User: The target is a DUF2442 domain-containing protein from Chromatiaceae: MDWDVKEAHVLEHGCIYVKFADGLEGKVRFQPTAYRGVFAKLRDPAEFNKLMVNGYFVTWPGELDLAPDAMHEQIEQSGEWIIH

The starting binder is this nanobody: QVQLQESGGGLVQAGGSLRLSCAASGHTFGITAMGWFRQAPGKEREFVGAISNWRGRTSYADSVKDRFTISRDNAKNTVYLEMNNLKPEDTAVYYCAAPIIGMSSLEYPDGYIYWGQGTQVTVSS

The predicted pose of the binder on its target:
């Protein structure tokens, strides 16, 4: 799929770089309010740094997934996805 | 925003089968998983099972595994719960749920923020 994530890495706590199969690239940025529910553990930089990519989407241990289609849509529109 | 609507509930005899549907509408782009929960009178809402959109993985509560099957029709934004060999203890209101758009976890109710109205399943002995 065009929105398959091929590369991702942490730029700083709360911010990651991503590159898609269709060549689109950009950033995902967590606002403080995004650290809630099962994602609250990512407020810890050590947990945030455990970011993984499986060639399809971005994930953290515990199956904390980011939707690649929503990510692609936001980055295509504005260069980054700001998660609140 | 996402709206979820369950259907297919009803009265069924023990040993019977029933299929529930959960249709998602609204802005459904970014839904990463759909979960099924149930609540019997006087009991807390309990996890039944879930399906991940991109992993293709299903997870089930021990009490329903091997009897219940979850599937998804991505073209229709619809998830199904096929319930076989139903027992009186399966009697409950069944809810479907979806997580915060773009972010997911399968088994925990606090990861799900969109909920349907529920559909009653009654299994008679």
């Amino acid at each position: 799929m065009d929105w398959d994530v091929k590369e991702a890495h942490v730029l700083e706590h709360g911010c990651i770089y991503v590159k898609f199969a269709d060549g689109l690239e950009g950033k995902v940025r967590f606002q403080p309010t995004a650290y809630r529910g099962v994602f609250a553990k990512l407020r810890d930089p050590a947990e945030f740094n455990k970011l993984m990519v499986n060639g399809y989407f971005v994930t953290w241990p515990g199956e904390l997934d980011l939707a690649p289609d929503a990510m692609h849509e936001q980055i295509e529109q504005s260069g980054e996805w700001i998660i609140h | 925003q996402v709206q979820l609507q369950e259907s297919g509930g009803g009265l069924v005899q023990a040993g019977g089968s029933l299929r529930l549907s959960c249709a998602a509408s609204g802005h459904t782009f970014g839904i990463t998983a759909m979960g099924w929960f149930r609540q019997a009178p006087g009991k807390e809402r309990e996890f039944v099972g879930a399906i991940s959109n991109w992993r293709g993985r299903t997870s089930y509560a021990d009490s329903v595994k091997d009897r219940f099957t979850i599937s998804r029709d991505n073209a229709k934004n619809t998830v199904y719960l096929e319930m076989n060999n139903l027992k009186p203890e399966d009697t409950a209101v069944y809810y479907c749920a979806a997580p915060i758009i773009g972010m997911s976890s399968l088994e925990y109710p606090d990861g799900y923020i969109y909920w349907g109205q529920g559909t009653q399943v009654t299994v008679s002995s």

Where does it sit?

Expert: Numbering each chain sequentially, F29 in CDR1 rests on target W3 and helical D69, A70 and E73, while CDR2 reaches target strand residues F57, E63 and D65. All structures and outcomes here are computed predictions, not measurements.

User: Binder L106 and Y108, in CDR3, make no steady contact. Does the L106F/Y108M mutant improve binding?

Expert: No, it is a predicted regression, with no reliable pose to explain why.

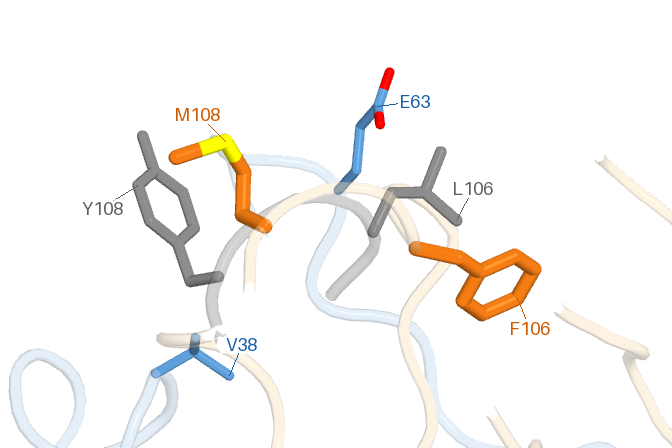
L106F and Y108M near target V38 and E63, with old side chains gray, new ones orange and target residues blue. Dashes in these pictures mark polar contacts in a single prediction; a bond that most other predictions lack is treated as absent in the text.

User: Binder T32 touches target A67, S104 grazes E63 and L64, and G111 has no lasting contact. Does T32K/S104I/G111M improve recognition?

Expert: No, predicted recognition worsens. The mutant's placement is uncertain, and no single swap can be blamed.

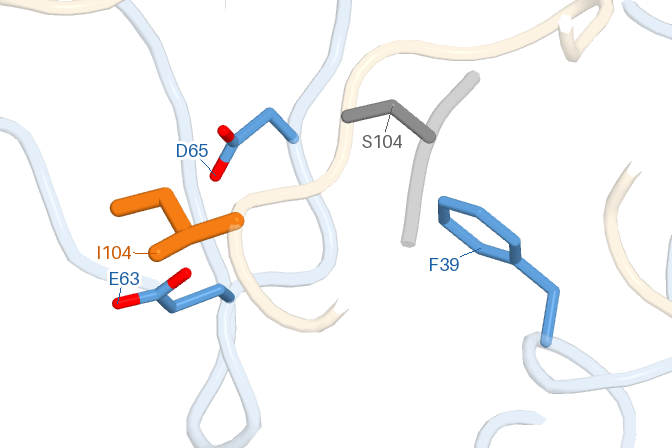
S104I overlaid on the earlier pose, near target F39, E63 and D65.

User: F29Y/R55M/D110E changes that CDR1 ring, an arginine paired with target D65, and a noncontacting aspartate. Does it weaken or strengthen binding?

Expert: It weakens predicted binding. No dependable pose emerges, but methionine cannot form the salt bridge, which may contribute.

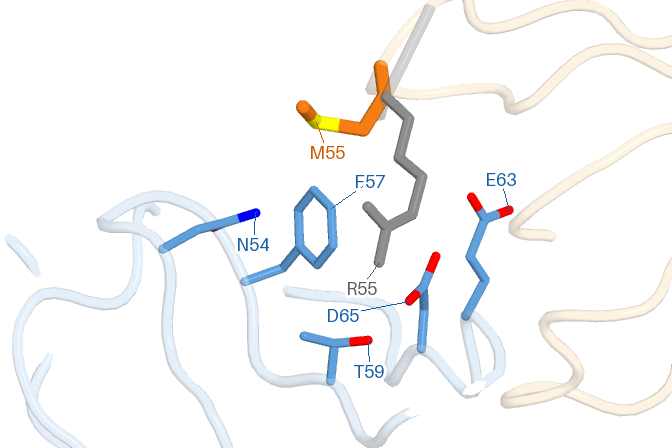
R55M overlaid on the earlier pose, near target F57, T59, E63 and D65.

User: Binder W54 lies against target F57, A67, P68 and D69, while E107 has no steady partner. Would W54Y/E107D improve our hit?

Expert: No, a setback is predicted, without a pose clear enough to interpret. The starting design remains the current lead.

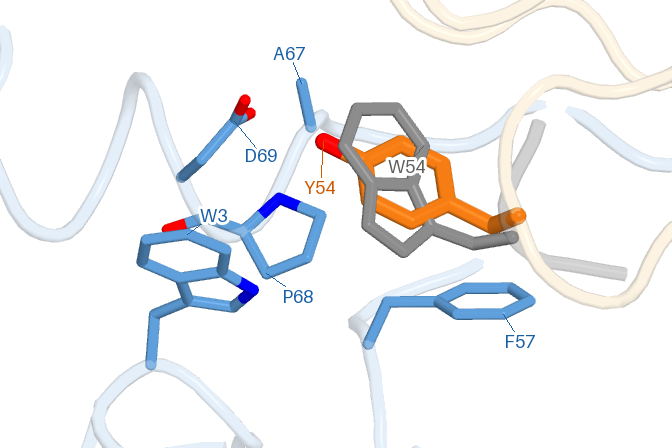
W54Y overlaid on the earlier pose, near target F57, P68 and D69.

User: Binder S105 skims target V38. Is S105A, together with W54Y and S104I, an improvement?

Expert: Yes, a large predicted improvement, and this becomes the current lead. The pose shifts. Y54 nestles against target M1, W3, Y56, P68 and D69, hydrogen-bonding to D4 and the W3 and D4 backbones. I104 touches target A67 and pairs backbones with D65, while A105 makes only glancing contacts. Binder R55 now bridges to target D4 and N53 bonds to target D69, though CDR1 loses some contacts. Both W54Y and S104I appeared in poorer mutants, so the benefit probably depends on the combination.

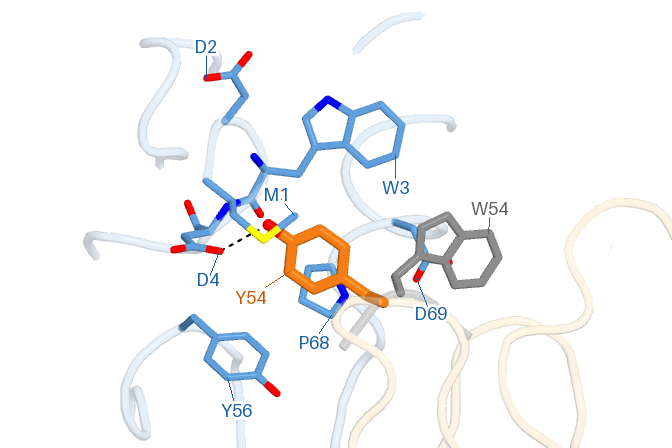
W54Y with the old binder overlaid on the new pose, near target W3, D4 and Y56.

User: In this lead, T32 touches target A67 and G111 grazes target V38. Does T32K/G111M improve recognition?

Expert: No, predicted recognition worsens sharply. K32 forms a salt bridge with target D69, and M111 meets target V38 and F39. However, N53 loses its bond to target D69 and Y54 its bond to the target W3 backbone, which may outweigh those gains.

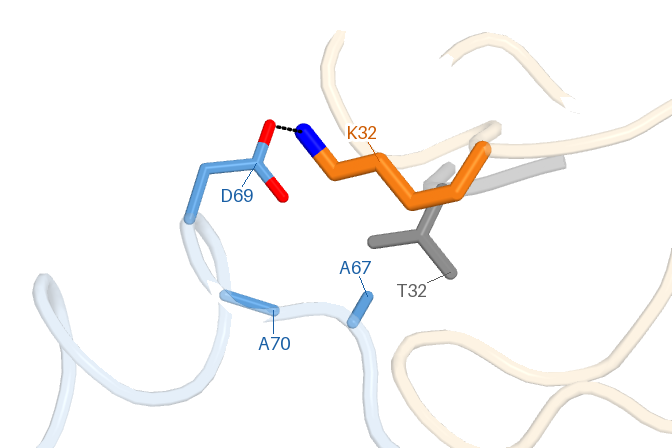
T32K near target A67, D69 and A70.

User: Binder P109 has no steady contact. Does pairing P109E with T32K weaken or strengthen binding?

Expert: It greatly weakens predicted binding. K32 bridges to target D69 and E73, while E109 finds no partner. The same two hydrogen bonds vanish, suggesting that the added salt bridges cannot replace them.

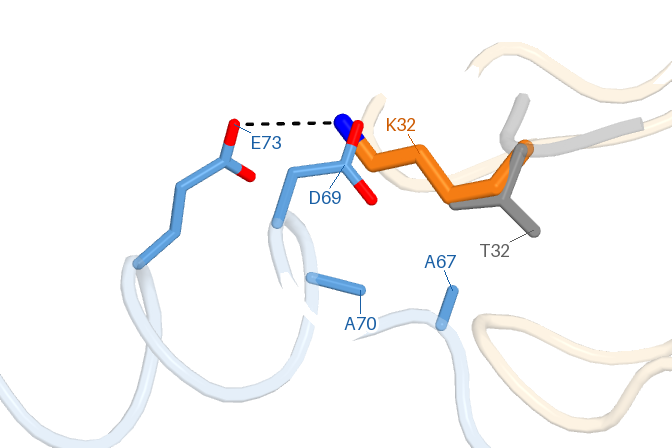
T32K near target D69, A70 and E73.

User: Binder R55 touches target M1 and Y56 besides pairing with D4. Y108 touches target V38 and bonds to the G62 backbone. Would R55L/Y108V improve our hit?

Expert: No, a major setback is predicted, with no trustworthy pose. Both swaps remove polar groups that engaged the target, a plausible cause.

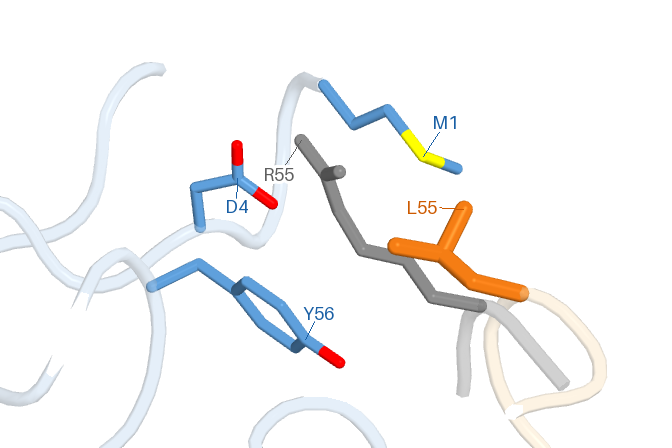
R55L overlaid on the earlier pose, near target M1, D4 and Y56.

User: Y54G/R55L replaces both CDR2 residues holding target D4. Is it an improvement?

Expert: No, a predicted regression. G54 hardly reaches the target, and L55 settles on target F57 and D65. Losing the ring's packing and the polar links to target D4 probably hurts.

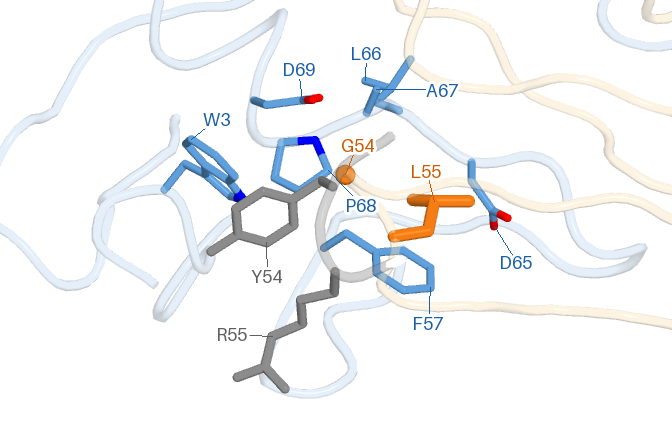
Y54G and R55L near target W3, F57, D65 and P68.

User: Binder T32 still rests on target A67, and S52, in CDR2, has no steady contact. Does T32K/S52T improve recognition?

Expert: Yes, predicted recognition improves, and both swaps join the current lead. K32 lies along target A67, D69 and A70 and bridges only to E73. N53 again loses its bond, but Y54 keeps its bond to target W3. T52 makes no steady contact, so it may help the loops accommodate lysine indirectly.

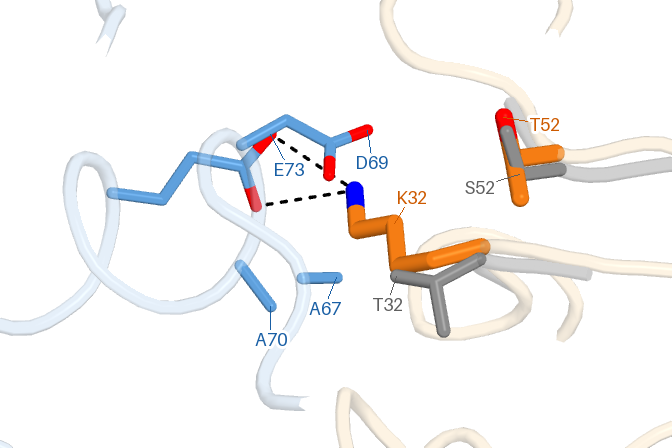
T32K and S52T with target A67, D69, A70 and E73.

User: Binder R57 touches target F57 and pairs with D65, I100 grazes target R36, and M103 contacts target F39 and I83. Does R57Y/I100Q/M103I weaken or strengthen binding?

Expert: It weakens predicted binding considerably. Y57 loses contact, Q100 only brushes target F39, and I103 keeps F39 alone. The missing salt bridge is a likely contributor, though its effect is not isolated.

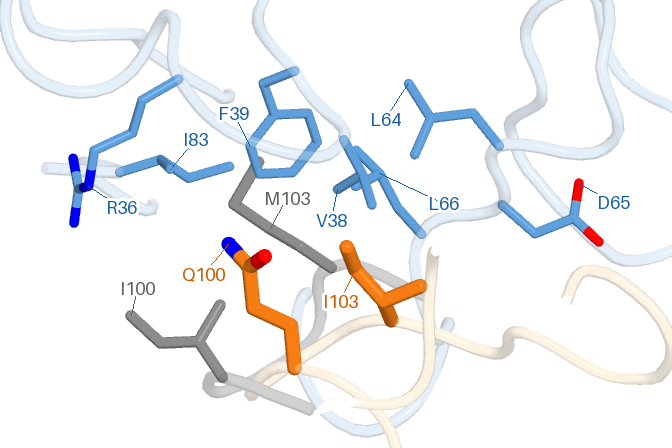
M103I and I100Q near target R36, F39 and I83.

User: Binder R57 and I104 both engage target D65, while D110 skims target G37 and V38. Would R57H/I104A/D110N improve our hit?

Expert: No, it is a large predicted setback, with no reliable placement. A mostly neutral histidine and a smaller alanine may sacrifice charge pairing and packing.

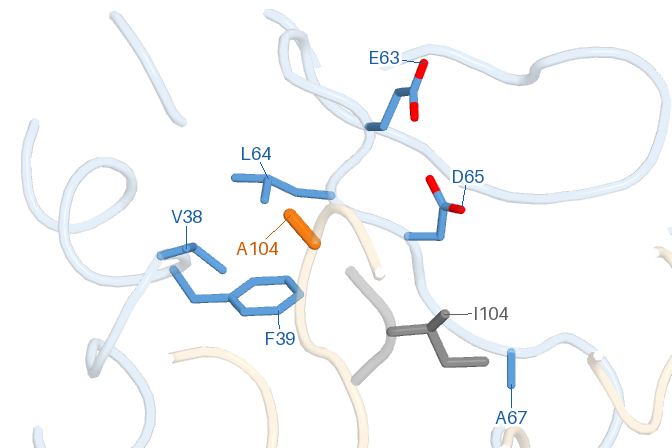
I104A overlaid on the earlier pose, near target F39, D65 and A67.

User: Binder Y54 and R55 still contact target D4 and Y56. Does Y54G/R55T represent an improvement?

Expert: No, a steep predicted regression. The G54 backbone bonds to target D69, and T55 merely grazes target W3 and P68. These small residues apparently cannot maintain the network around target D4.

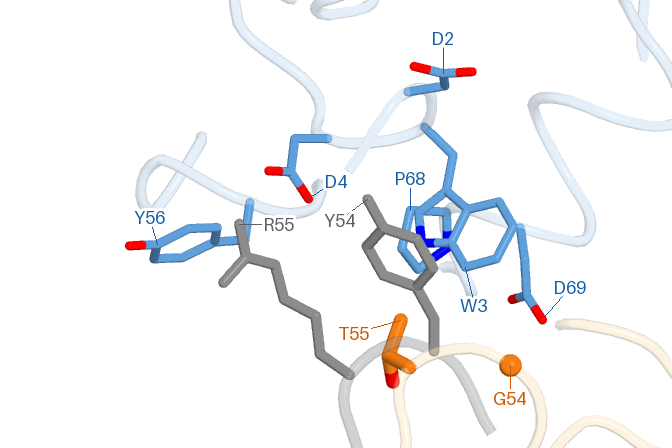
Y54G and R55T near target W3, D4, Y56 and D69.

User: Binder Y108 contacts target V38 and the G62 backbone, while G111 just reaches V38. Does Y108A/G111L improve recognition?

Expert: No, predicted recognition is about the same, so the current lead stays. A108 keeps target V38, and L111 covers target V38 and F39. Either the tyrosine's hydrogen bond is dispensable or new packing compensates.

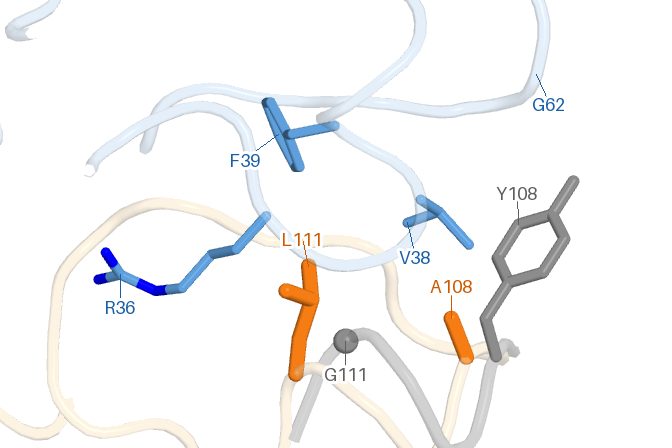
Y108A and G111L near target V38, F39 and G62.

User: Binder Y54 hydrogen-bonds to target W3 and D4, and I101 brushes target W81. Does Y54W/I101A weaken or strengthen binding?

Expert: It weakens predicted binding. A101 still brushes target W81. W54 rests on target Y56, A67 and P68 without those hydrogen bonds, suggesting that aromatic bulk cannot replace the hydroxyl.

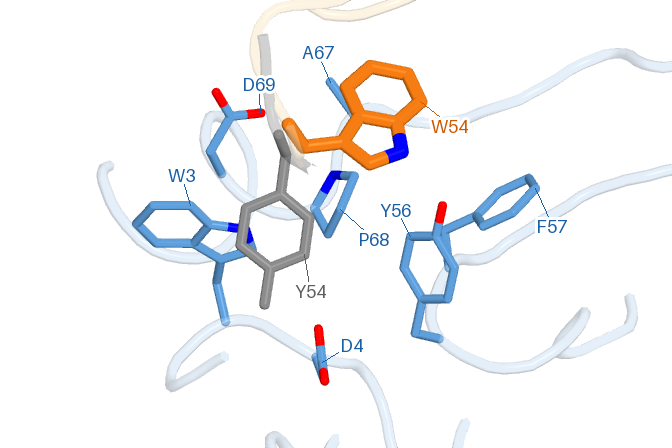
Y54W near target W3, D4, Y56 and P68.

User: Binder M103 touches target F39 and I83, and I104 engages target D65 and A67. Would M103I/I104L improve our hit?

Expert: No, it is a predicted lateral change and is not kept. I103 contacts target F39, W81 and I83, and L104 preserves the backbone bond to target D65. Both positions seem to tolerate similar hydrophobic side chains.

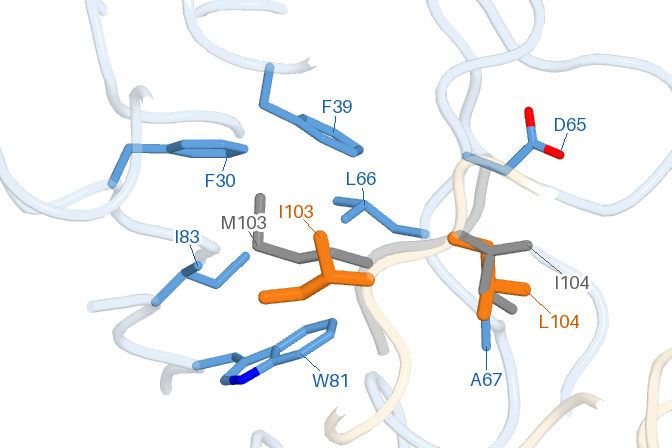
M103I and I104L near target F39, D65, W81 and I83.

User: Binder G102 pairs backbones with target A67, while Y54 bonds to target W3 and D4. Is Y54F/G102P an improvement?

Expert: No, a large predicted regression, in a different pose. F54 lies on target F57, A67 and P68, and P102 on target A70, Q74 and W81. Phenylalanine lacks the hydroxyl and proline the backbone NH, so either could disrupt the earlier bonds.

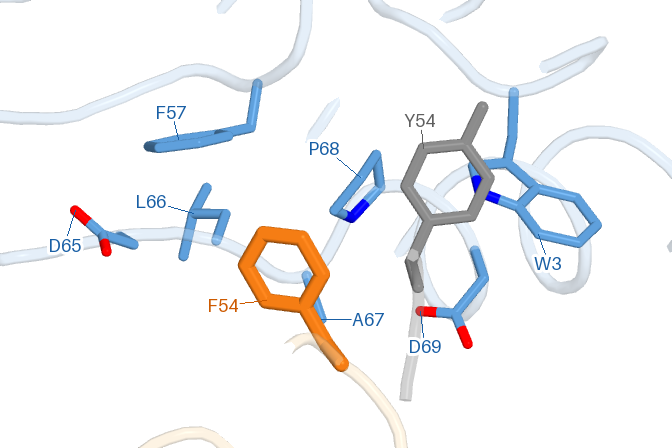
Y54F near target F57, A67 and P68.

User: Binder K32 bridges to target E73, and G102 bonds to target A67. Does K32P/G102D improve recognition?

Expert: No, predicted recognition is far worse. P32 only grazes target A67, and D102 pairs with target R36. That new salt bridge apparently cannot offset losing the original bridge and backbone bond.

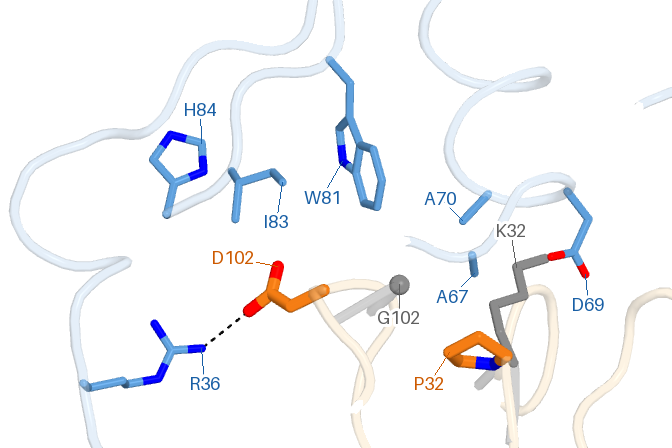
G102D and K32P near target R36, A67 and D69.

User: In CDR3, P99 has no steady contact and I100 skims target R36. Does P99I/I100T weaken or strengthen binding?

Expert: It strengthens predicted binding, and both swaps are kept. Neither new residue steadily touches the target. N53 regains its bond to target D69, while K32 loses some packing and Y108 its bond to target G62. The contacts do not readily explain the gain, which might reflect loop shape.

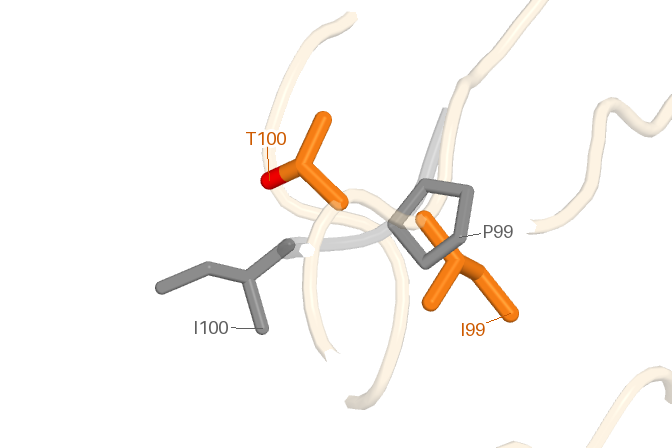
I100T and P99I, with the old binder overlaid on the new pose.

User: Which design is best overall?

Expert: The mutant carrying T32K, S52T, W54Y, P99I, I100T, S104I and S105A, predicted to bind far better than the start: QVQLQESGGGLVQAGGSLRLSCAASGHTFGIKAMGWFRQAPGKEREFVGAITNYRGRTSYADSVKDRFTISRDNAKNTVYLEMNNLKPEDTAVYYCAAITIGMIALEYPDGYIYWGQGTQVTVSS

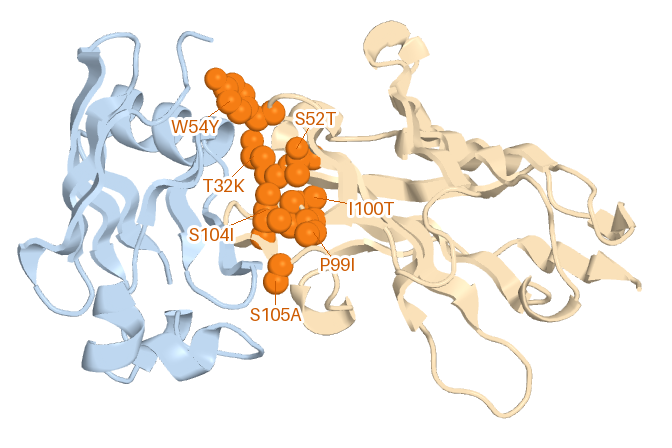
The final complex, with the target pale blue, the binder pale orange and changed side chains as orange spheres.

User: What does this target want from a binder?

Expert: The predictions favor tyrosine at binder position 54, combining packing with hydrogen bonds to target W3 and D4. They favor positive charges facing target acids: R55 with D4, R57 with D65, and K32 with E73, although that lysine succeeds only alongside S52T.

In CDR3, they favor G102 and a hydrophobic residue at 104, pairing backbones with target A67 and D65, plus a hydrophobic side chain at 103 against target F39 and I83. Positions 108 and 111 look less decisive.

Avoid trading this polar network for extra packing or stray salt bridges. Because the swaps come in groups, these preferences are inferences, best carried forward together.